Replacements in a nanobody designed against a bacterial nucleoid-associated protein

The target was the bacterial nucleoid-associated protein ACD_44C00315G0010.

Target sequence: MADMSNLMKQAQAMQGKLQEIQKQIENLNVTGIAGAGSVKIEITGRHKAKKVEIDDSLLTNKPVLEELICAAFDDAVSKIEKASQDHLRLLTSDFSPDKDK

Starting nanobody, numbered consecutively along its chain: QVQLVESGGGLVQAGGSLRLSCAASGIISSIRDEGWYRQAPGKERELVAGIFISSGRTYYADSVKGRFTISRDNAKNTVYLQMNSLKPEDTAVYYCAADLGYYEGGSYWGQGTQVTVSS

Computed backbone of the complex, before any changes:
Amino acid sequence: MADMSNLMKQAQAMQGKLQEIQKQIENLNVTGIAGAGSVKIEITGRHKAKKVEIDDSLLTNKPVLEELICAAFDDAVSKIEKASQDHLRLLTSDFSPDKDK
Amino acid sequence: QVQLVESGGGLVQAGGSLRLSCAASGIISSIRDEGWYRQAPGKERELVAGIFISSGRTYYADSVKGRFTISRDNAKNTVYLQMNSLKPEDTAVYYCAADLGYYEGGSYWGQGTQVTVSS
Repeated sequence: MADMSNLMKQAQAMQGKLQEIQKQIENLNVTGIAGAGSVKIEITGRHKAKKVEIDDSLLTNKPVLEELICAAFDDAVSKIEKASQDHLRLLTSDFSPDKDK
Repeated sequence: QVQLVESGGGLVQAGGSLRLSCAASGIISSIRDEGWYRQAPGKERELVAGIFISSGRTYYADSVKGRFTISRDNAKNTVYLQMNSLKPEDTAVYYCAADLGYYEGGSYWGQGTQVTVSS
């Protein structure tokens, strides 16, 4: 009885923490870059594109622009995935100690 | 870690030519693209030319098309910028930059080399 009730409370607390982390991940905002910043793509953790910046010199070279857009988007996605892994690591590793005082 | 070392800058008269070199060393297998950028006093840094390593495709700012040529010697890990028909407005500090894949970090920059074009 007491053991089952404690397991349910622990499961509910973990579910609550996971929901909070998922919301933090969804609210992430990163900028992917390519061509040393000649293309920048800003995306959110919900994979919404927010802003694209393109250097004017690329507007006359379509194949290069297309390659740099792909590279900047891949960079942005990689940054989201790394940040998501960092947020989730707190749940899958031993938890950091509190201040003892 | 990637180190970029520029060379070849100097003083030249309008209409002249210079060739810049950028030698890359360190963990260079992850370089995705390299390029040349310039900054004149009181102005923002701007793209001059770039090259993708895997495809060899090049790109140029409109202001230098037809006058400047970027190339790469993969065996030497060196990028060149051939600058012909130089104009006084090309006067700037020229920087080499390299973008790496995500695991290697963002962009790496050289220290810059001065190019001065007299009228």

Every structure and every change in binding came from computation, not from experiment.

1. The first round combined p.Phe52Arg, p.Ser55Asp and p.Arg57Thr in the binder's CDR2. The starting design could not be placed reliably on the target, so the old residues had no known partners. Relative to this parent sequence, predicted affinity was lowered. The variant's placement was also uncertain, leaving no structural explanation.

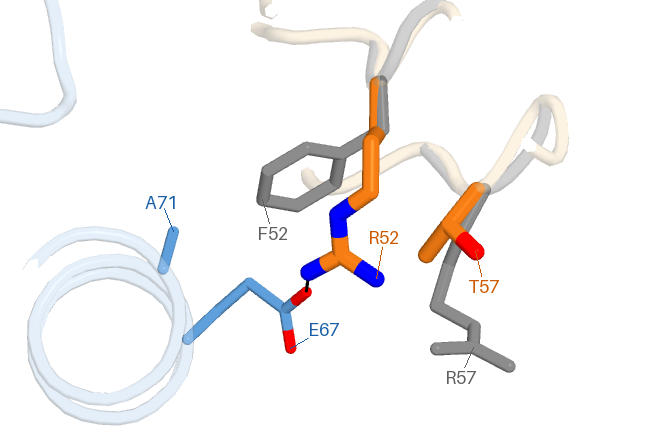
p.Phe52Arg and p.Arg57Thr near target Glu67 and Ala71, with the old binder overlaid on the new pose, old side chains gray, new ones orange and target residues blue. Dashes in these pictures mark polar contacts in a single prediction; the discussion ignores those that don't recur across predictions.

2. Next came p.Arg57Tyr alone, again at a CDR2 residue with unknown partners. Adding it was expected to make binding weaker. No trustworthy pose emerged, although the result suggested that a flexible positive side chain suited this position better than an aromatic ring.

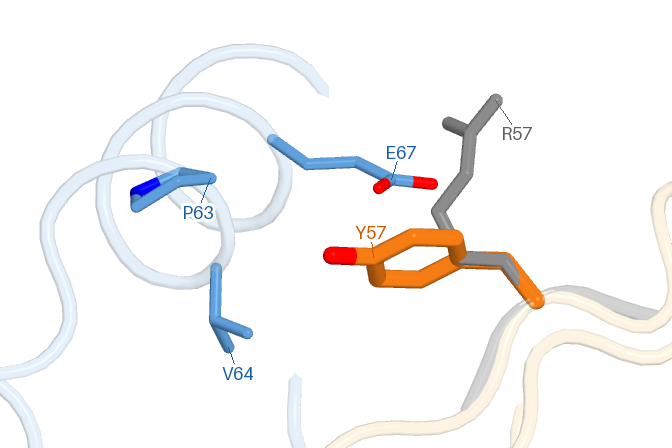
p.Arg57Tyr near target Pro63, Val64 and Glu67, with the old binder overlaid on the new pose.

3. In CDR3, p.Asp99Ser removed a negative charge whose contacts were likewise unknown. Against the parent sequence, predicted binding was about a tie. Neither complex was well defined, so this said little about the aspartate's role. The starting design remained the parent.

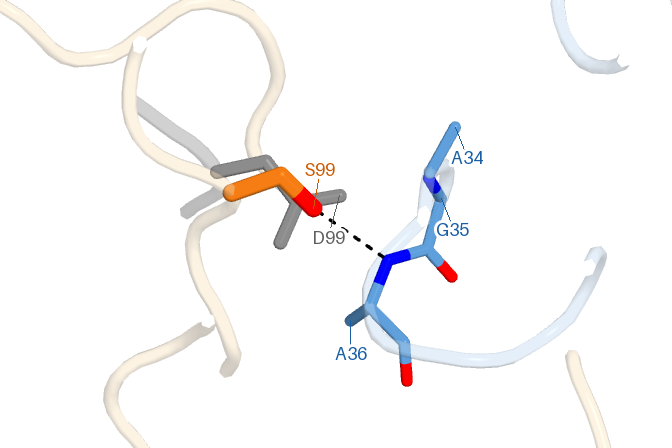
p.Asp99Ser near target Ala34, Gly35 and Ala36.

4. The replacement p.Arg32Lys kept a positive charge in CDR1, where the arginine had no established partner. The predicted result was an improvement, and this variant became the parent sequence. A credible pose now appeared, with binder Lys32 hydrogen-bonding to the backbone of target Ile33 and resting against target Asp75. Arginine can also donate hydrogen bonds, so the slimmer lysine perhaps simply fitted better.

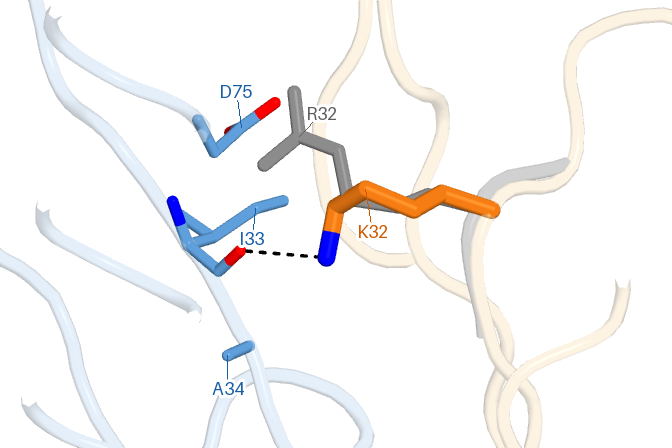
p.Arg32Lys near target Ile33, Ala34 and Asp75, with the old binder overlaid on the new pose.

5. This round joined p.Gly35Ser in CDR1 with p.Asp99Tyr and p.Tyr103Phe in CDR3. The binder's Gly35 had no lasting contact, and its Tyr103 grazed target Val30 and Lys79. Its Asp99 lay against target Ile33 and hydrogen-bonded to the Ala36 backbone. Carrying these replacements, the binder was predicted to interact far more weakly than the parent sequence, and it lost its defined pose. A bulky tyrosine may have disrupted the backbone bond at position 99, though that replacement was not tested alone.

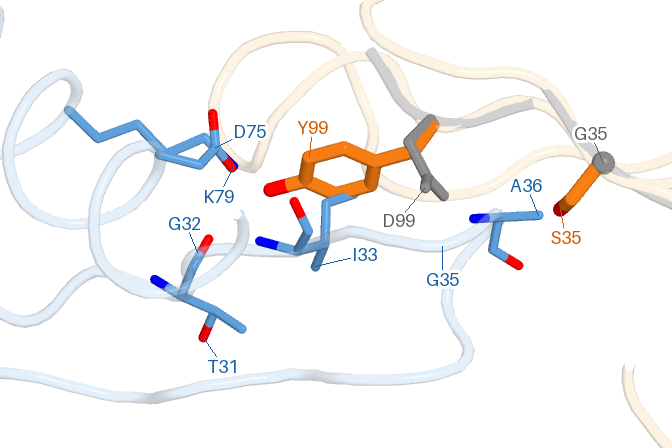
p.Asp99Tyr and p.Gly35Ser near target Ile33, Gly35 and Ala36, with the variant overlaid on the earlier pose.

6. Then came p.Phe52Lys and p.Tyr59Ile in CDR2, with p.Ser107Thr in CDR3. Binder Phe52 had leaned on target Ala71 and Tyr59 on target Val64 and Leu68, while Ser107 had brushed target Ile33, Ala36 and Gly37. In silico, the combination lowered affinity sharply. No reliable pose survived. Plausibly, removing the aromatic rings left the nonpolar face of the target's helix poorly covered.

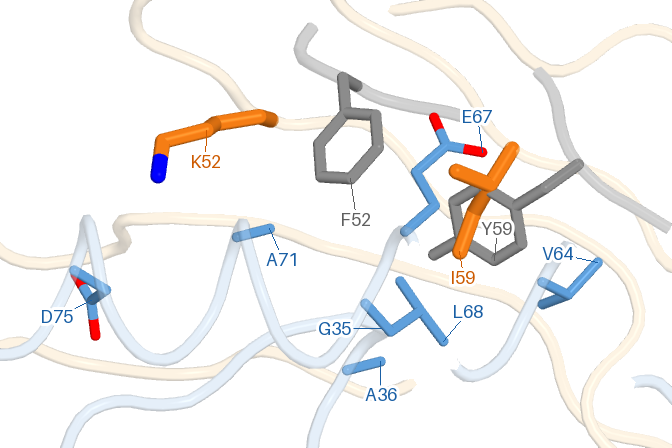
p.Tyr59Ile and p.Phe52Lys near target Val64, Leu68 and Ala71.

7. Consider p.Asp33Glu in CDR1 together with p.Tyr59Phe. Binder Asp33 had hydrogen-bonded to the backbone of target Gly35, and Tyr59 had covered target Val64 and Leu68. Predicted affinity was raised, and both replacements entered the parent sequence. The new residues kept the same partners, so the contacts did not explain the gain. Glutamate may have reached the backbone more comfortably, or phenylalanine may have better suited the nonpolar patch.

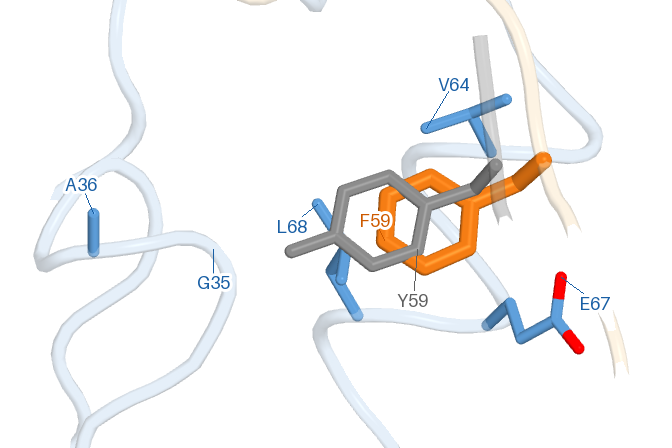
p.Tyr59Phe near target Val64, Glu67 and Leu68.

8. The next variant carried p.Lys32Glu, p.Arg57Ser and p.Phe59Arg. Binder Lys32 had engaged target Ile33 and Asp75, Arg57 had formed a salt bridge with target Glu67, and Phe59 had covered target Val64 and Leu68. Adding these replacements was expected to make binding much weaker. The pose became uncertain. Any of them could have been responsible: an acid placed near Asp75, a salt bridge removed, or a charge set against nonpolar side chains.

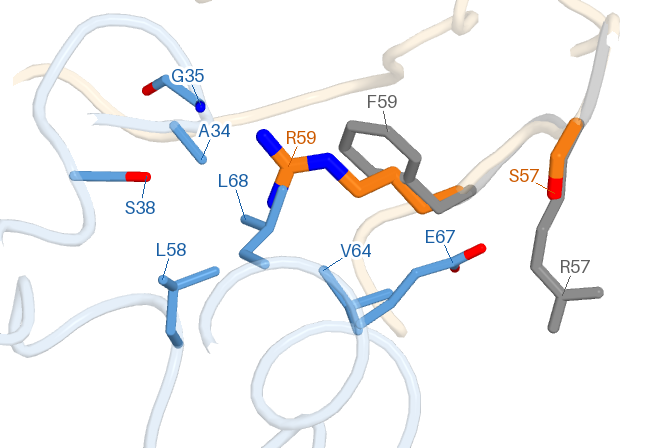
p.Phe59Arg and p.Arg57Ser near target Val64, Glu67 and Leu68, with the variant overlaid on the earlier pose.

9. In CDR1, p.Ser30Leu enlarged a residue that had no persistent contact with the target. Compared with the parent sequence, modelled binding was roughly level, and the replacement was not kept. Leucine also stayed clear of the target, which probably explained the indifference, although binder Tyr103 lost its contact with target Lys82.

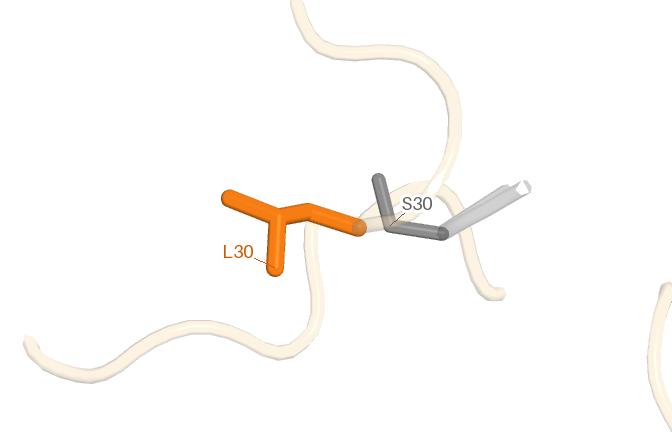
p.Ser30Leu, with no target residue close enough to be drawn.

10. The single replacement p.Phe52Val removed a binder ring that had rested on target Glu67 and Ala71. In the prediction, this was a setback. Valine made no lasting contact with the target. It was nonpolar but apparently too short, suggesting that this position needed the reach and breadth of the ring.

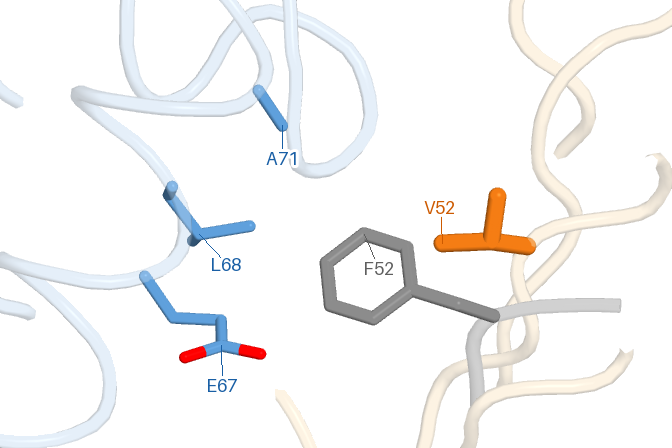
p.Phe52Val near target Glu67, Leu68 and Ala71.

11. This round combined p.Lys32Phe and p.Glu33Gln with p.Tyr102Asn in CDR3. Binder Lys32 had bonded to the target's Ile33 backbone and touched Asp75, Glu33 had bonded to its Gly35 backbone, and Tyr102 had skimmed its Ser78. With these replacements, the computed interaction was weaker than the parent's. Phe32 still lay against Asp75 but lost the hydrogen bond, whereas Gln33 kept its own. Asn102 only grazed target Lys79. Elsewhere, binder Asp99 gained contact with target Ala34, and Tyr103 left target Lys82. Losing the lysine's bond and charge was a likely, but unisolated, cause.

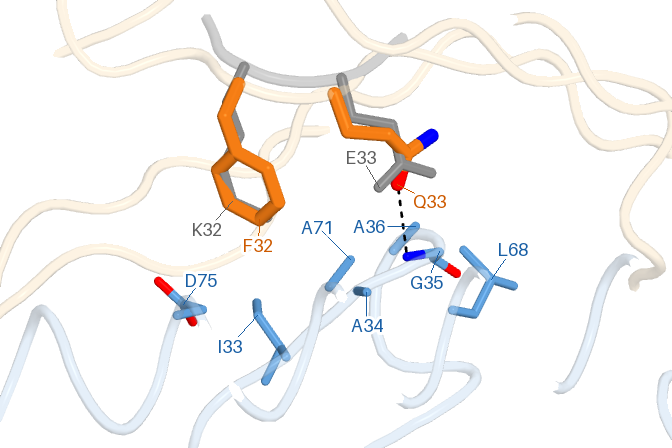
p.Glu33Gln and p.Lys32Phe near target Ile33, Gly35 and Asp75.

12. Next, p.Phe59Gln was combined with p.Tyr102Arg and p.Gly106Ala in CDR3. Binder Phe59 had covered target Val64 and Leu68, while Tyr102 and Gly106 had only brushed target Ser78 and Ile33, respectively. The calculation indicated a large drop in affinity, and the binder could no longer be placed reliably. Polar glutamine probably suited the nonpolar patch poorly. Isoleucine and arginine at position 59 had also accompanied large predicted losses, though always alongside other replacements.

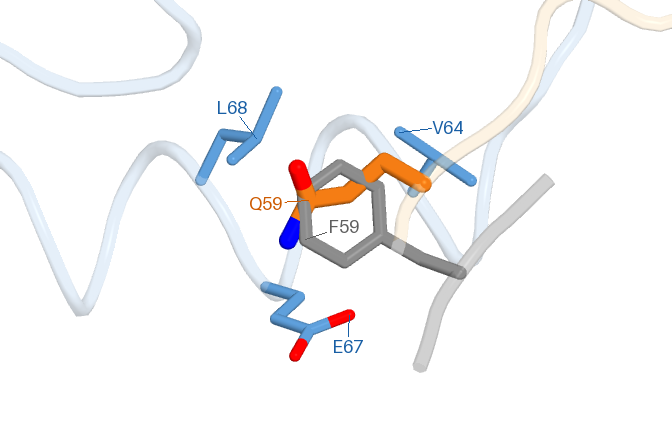
p.Phe59Gln near target Val64, Glu67 and Leu68.

13. Consider p.Ser30Leu again, now with p.Glu34Met in CDR1 and p.Gly101Lys in CDR3. None of the old residues had a persistent contact with the target. Predicted affinity was raised greatly, and all three replacements joined the parent sequence. The new side chains made no lasting contacts either, but CDR3 engaged differently. Binder Glu104 settled against target Val30 and Lys79. Binder Tyr103 gained a hydrogen bond from its backbone to target Lys79 while leaving Lys82, and Asp99 lost a bond to the target's Gly35 backbone. The effect was probably indirect, through loop shape or overall charge. Leu30 alone had been neutral, which pointed to the other replacements or to the combination.

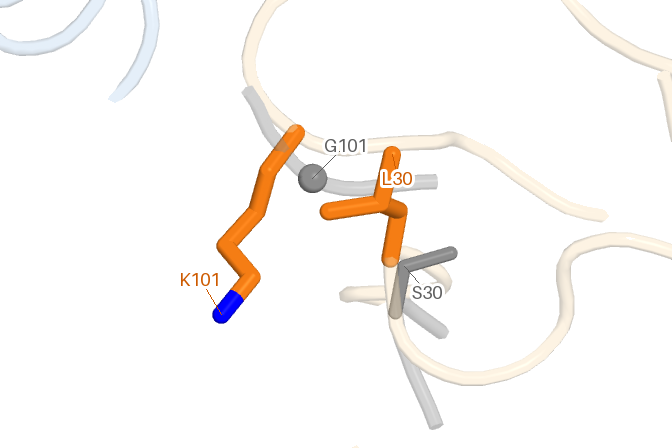
p.Gly101Lys and p.Ser30Leu, with no target residue close enough to be drawn.

14. In CDR1, p.Ile28Val was paired with the reversion p.Glu33Asp. Binder Ile28 had stayed off the target, while Glu33 had bonded to the backbone of target Gly35. Adding the pair was expected to weaken binding greatly. Val28 remained out of contact, and Asp33 merely grazed target Ala34 and Gly35. Aspartate had made the bond in an earlier parent, so its shorter reach perhaps mattered more in this one. An indirect effect of Val28 could not be excluded.

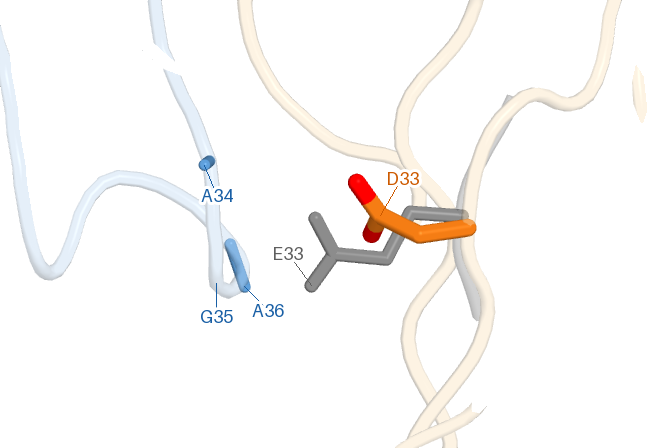
p.Glu33Asp near target Ala34, Gly35 and Ala36.

15. The lone replacement p.Glu33Lys reversed the charge of the binder residue bonded to the target's Gly35 backbone. In predicted binding, the advantage went to the parent sequence by a wide margin. The variant had no dependable pose. Glutamate, glutamine and aspartate can all accept a hydrogen bond from a backbone amide, whereas lysine's charged tip cannot, which probably contributed to the loss.

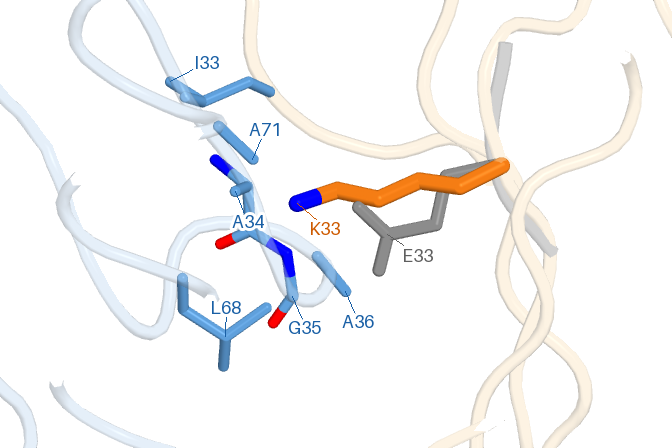
p.Glu33Lys near target Ala34, Gly35 and Ala36, with the variant overlaid on the earlier pose.

16. Here p.Phe52Val returned, with p.Glu104Ser and p.Ser107Val in CDR3. Binder Phe52 had rested on target Glu67 and Ala71, and Ser107 on target Ala36. Glu104 had lain against target Val30 and Lys79 and bonded to the Thr31 backbone. The predicted result was a major setback. Val107 still touched Ala36, but Val52 and Ser104 fell out of contact. Binder Asp99 regained its bond to the target's Gly35 backbone but left Ile33, Tyr102 left target Ser78, and Tyr103 lost its bond to target Lys79. Val52 alone had cost less in an earlier parent, so shortening Glu104 may also have loosened CDR3.

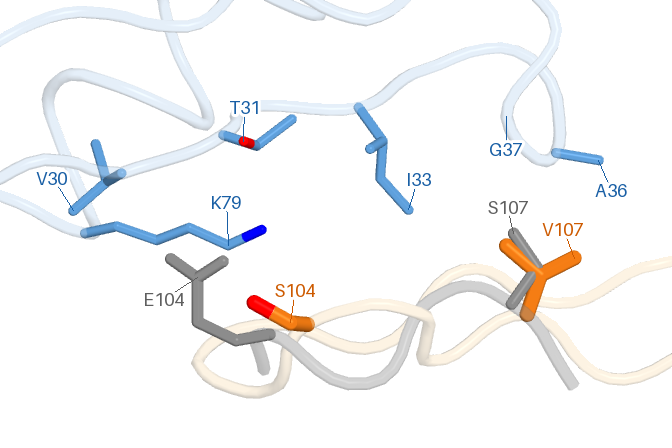
p.Ser107Val and p.Glu104Ser near target Val30, Thr31, Ala36 and Lys79.

17. This round placed p.Asp99Gln, p.Leu100Trp and p.Tyr103Glu in CDR3. Binder Asp99 had touched target Ile33 and bonded to the Ala36 backbone, Leu100 had grazed target Asp75, and the Tyr103 backbone had bonded to target Lys79. Carrying these replacements, the binder formed a far weaker modelled interaction than the parent sequence, with no reliable pose. Larger side chains at positions 99 and 100 may have crowded the interface, but the individual effects could not be separated.

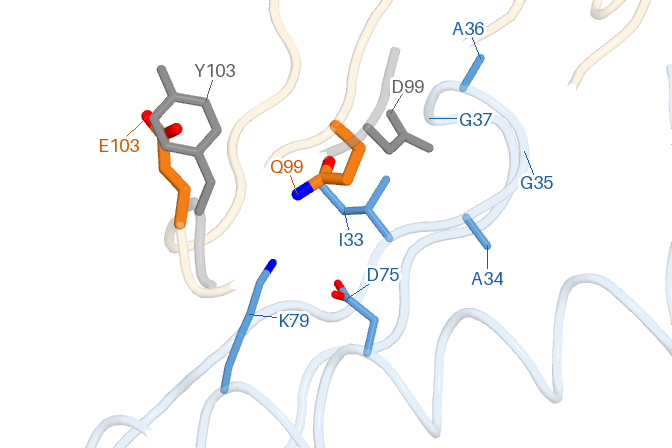
p.Asp99Gln and p.Tyr103Glu near target Ile33, Ala36 and Lys79.

The best design was that of round 13, which carried p.Ser30Leu, p.Arg32Lys, p.Asp33Glu, p.Glu34Met, p.Tyr59Phe and p.Gly101Lys. It had a confidently modelled interface and was predicted to bind far better than the starting design.

Final nanobody: QVQLVESGGGLVQAGGSLRLSCAASGIISLIKEMGWYRQAPGKERELVAGIFISSGRTFYADSVKGRFTISRDNAKNTVYLQMNSLKPEDTAVYYCAADLKYYEGGSYWGQGTQVTVSS

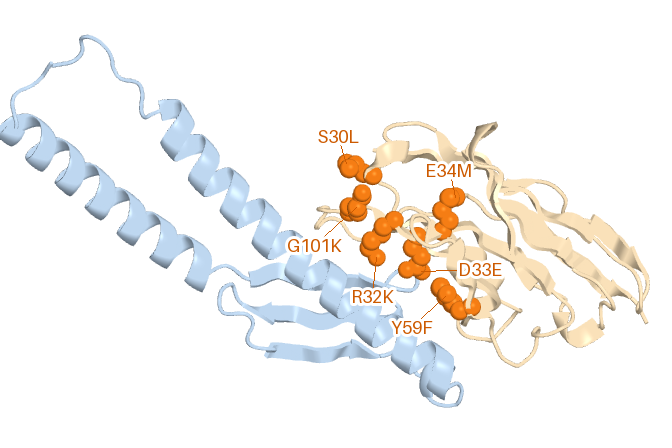
The final complex, with the target pale blue, the binder pale orange and the side chains that differ from the start as orange spheres.

The predictions favored a binder that hydrogen-bonded to the exposed backbone of the target's strand and loop, from Thr31 to Ala36. That called for a slim positive donor at binder position 32, lysine, and for acceptors at positions 33, 99 and 104, here glutamate, aspartate and glutamate. Framework Tyr37 of the binder also bonded to this loop, while its Ser107 and Trp109 lay against target Ala36.

On the target's helical surface, the predictions favored aromatic rings at binder positions 52 and 59, over Ala71 and over Val64 and Leu68, with binder Arg57 paired to target Glu67. Binder Tyr102 rested on target Ser78 and Lys82, and the backbones of binder Tyr103 and Tyr60 bonded to target Lys79 and Asn61, respectively. Binder Met34 and Lys101 appeared worth keeping, although neither made lasting contact.

The clearest things to avoid, each tested alone, were lysine at binder position 33, valine at 52, tyrosine at 57 and a return to arginine at 32. Combined replacements argued, less firmly, against an acid or ring at 32, a nonaromatic residue at 59, extra bulk at 99 and shorter side chains at 33 and 104.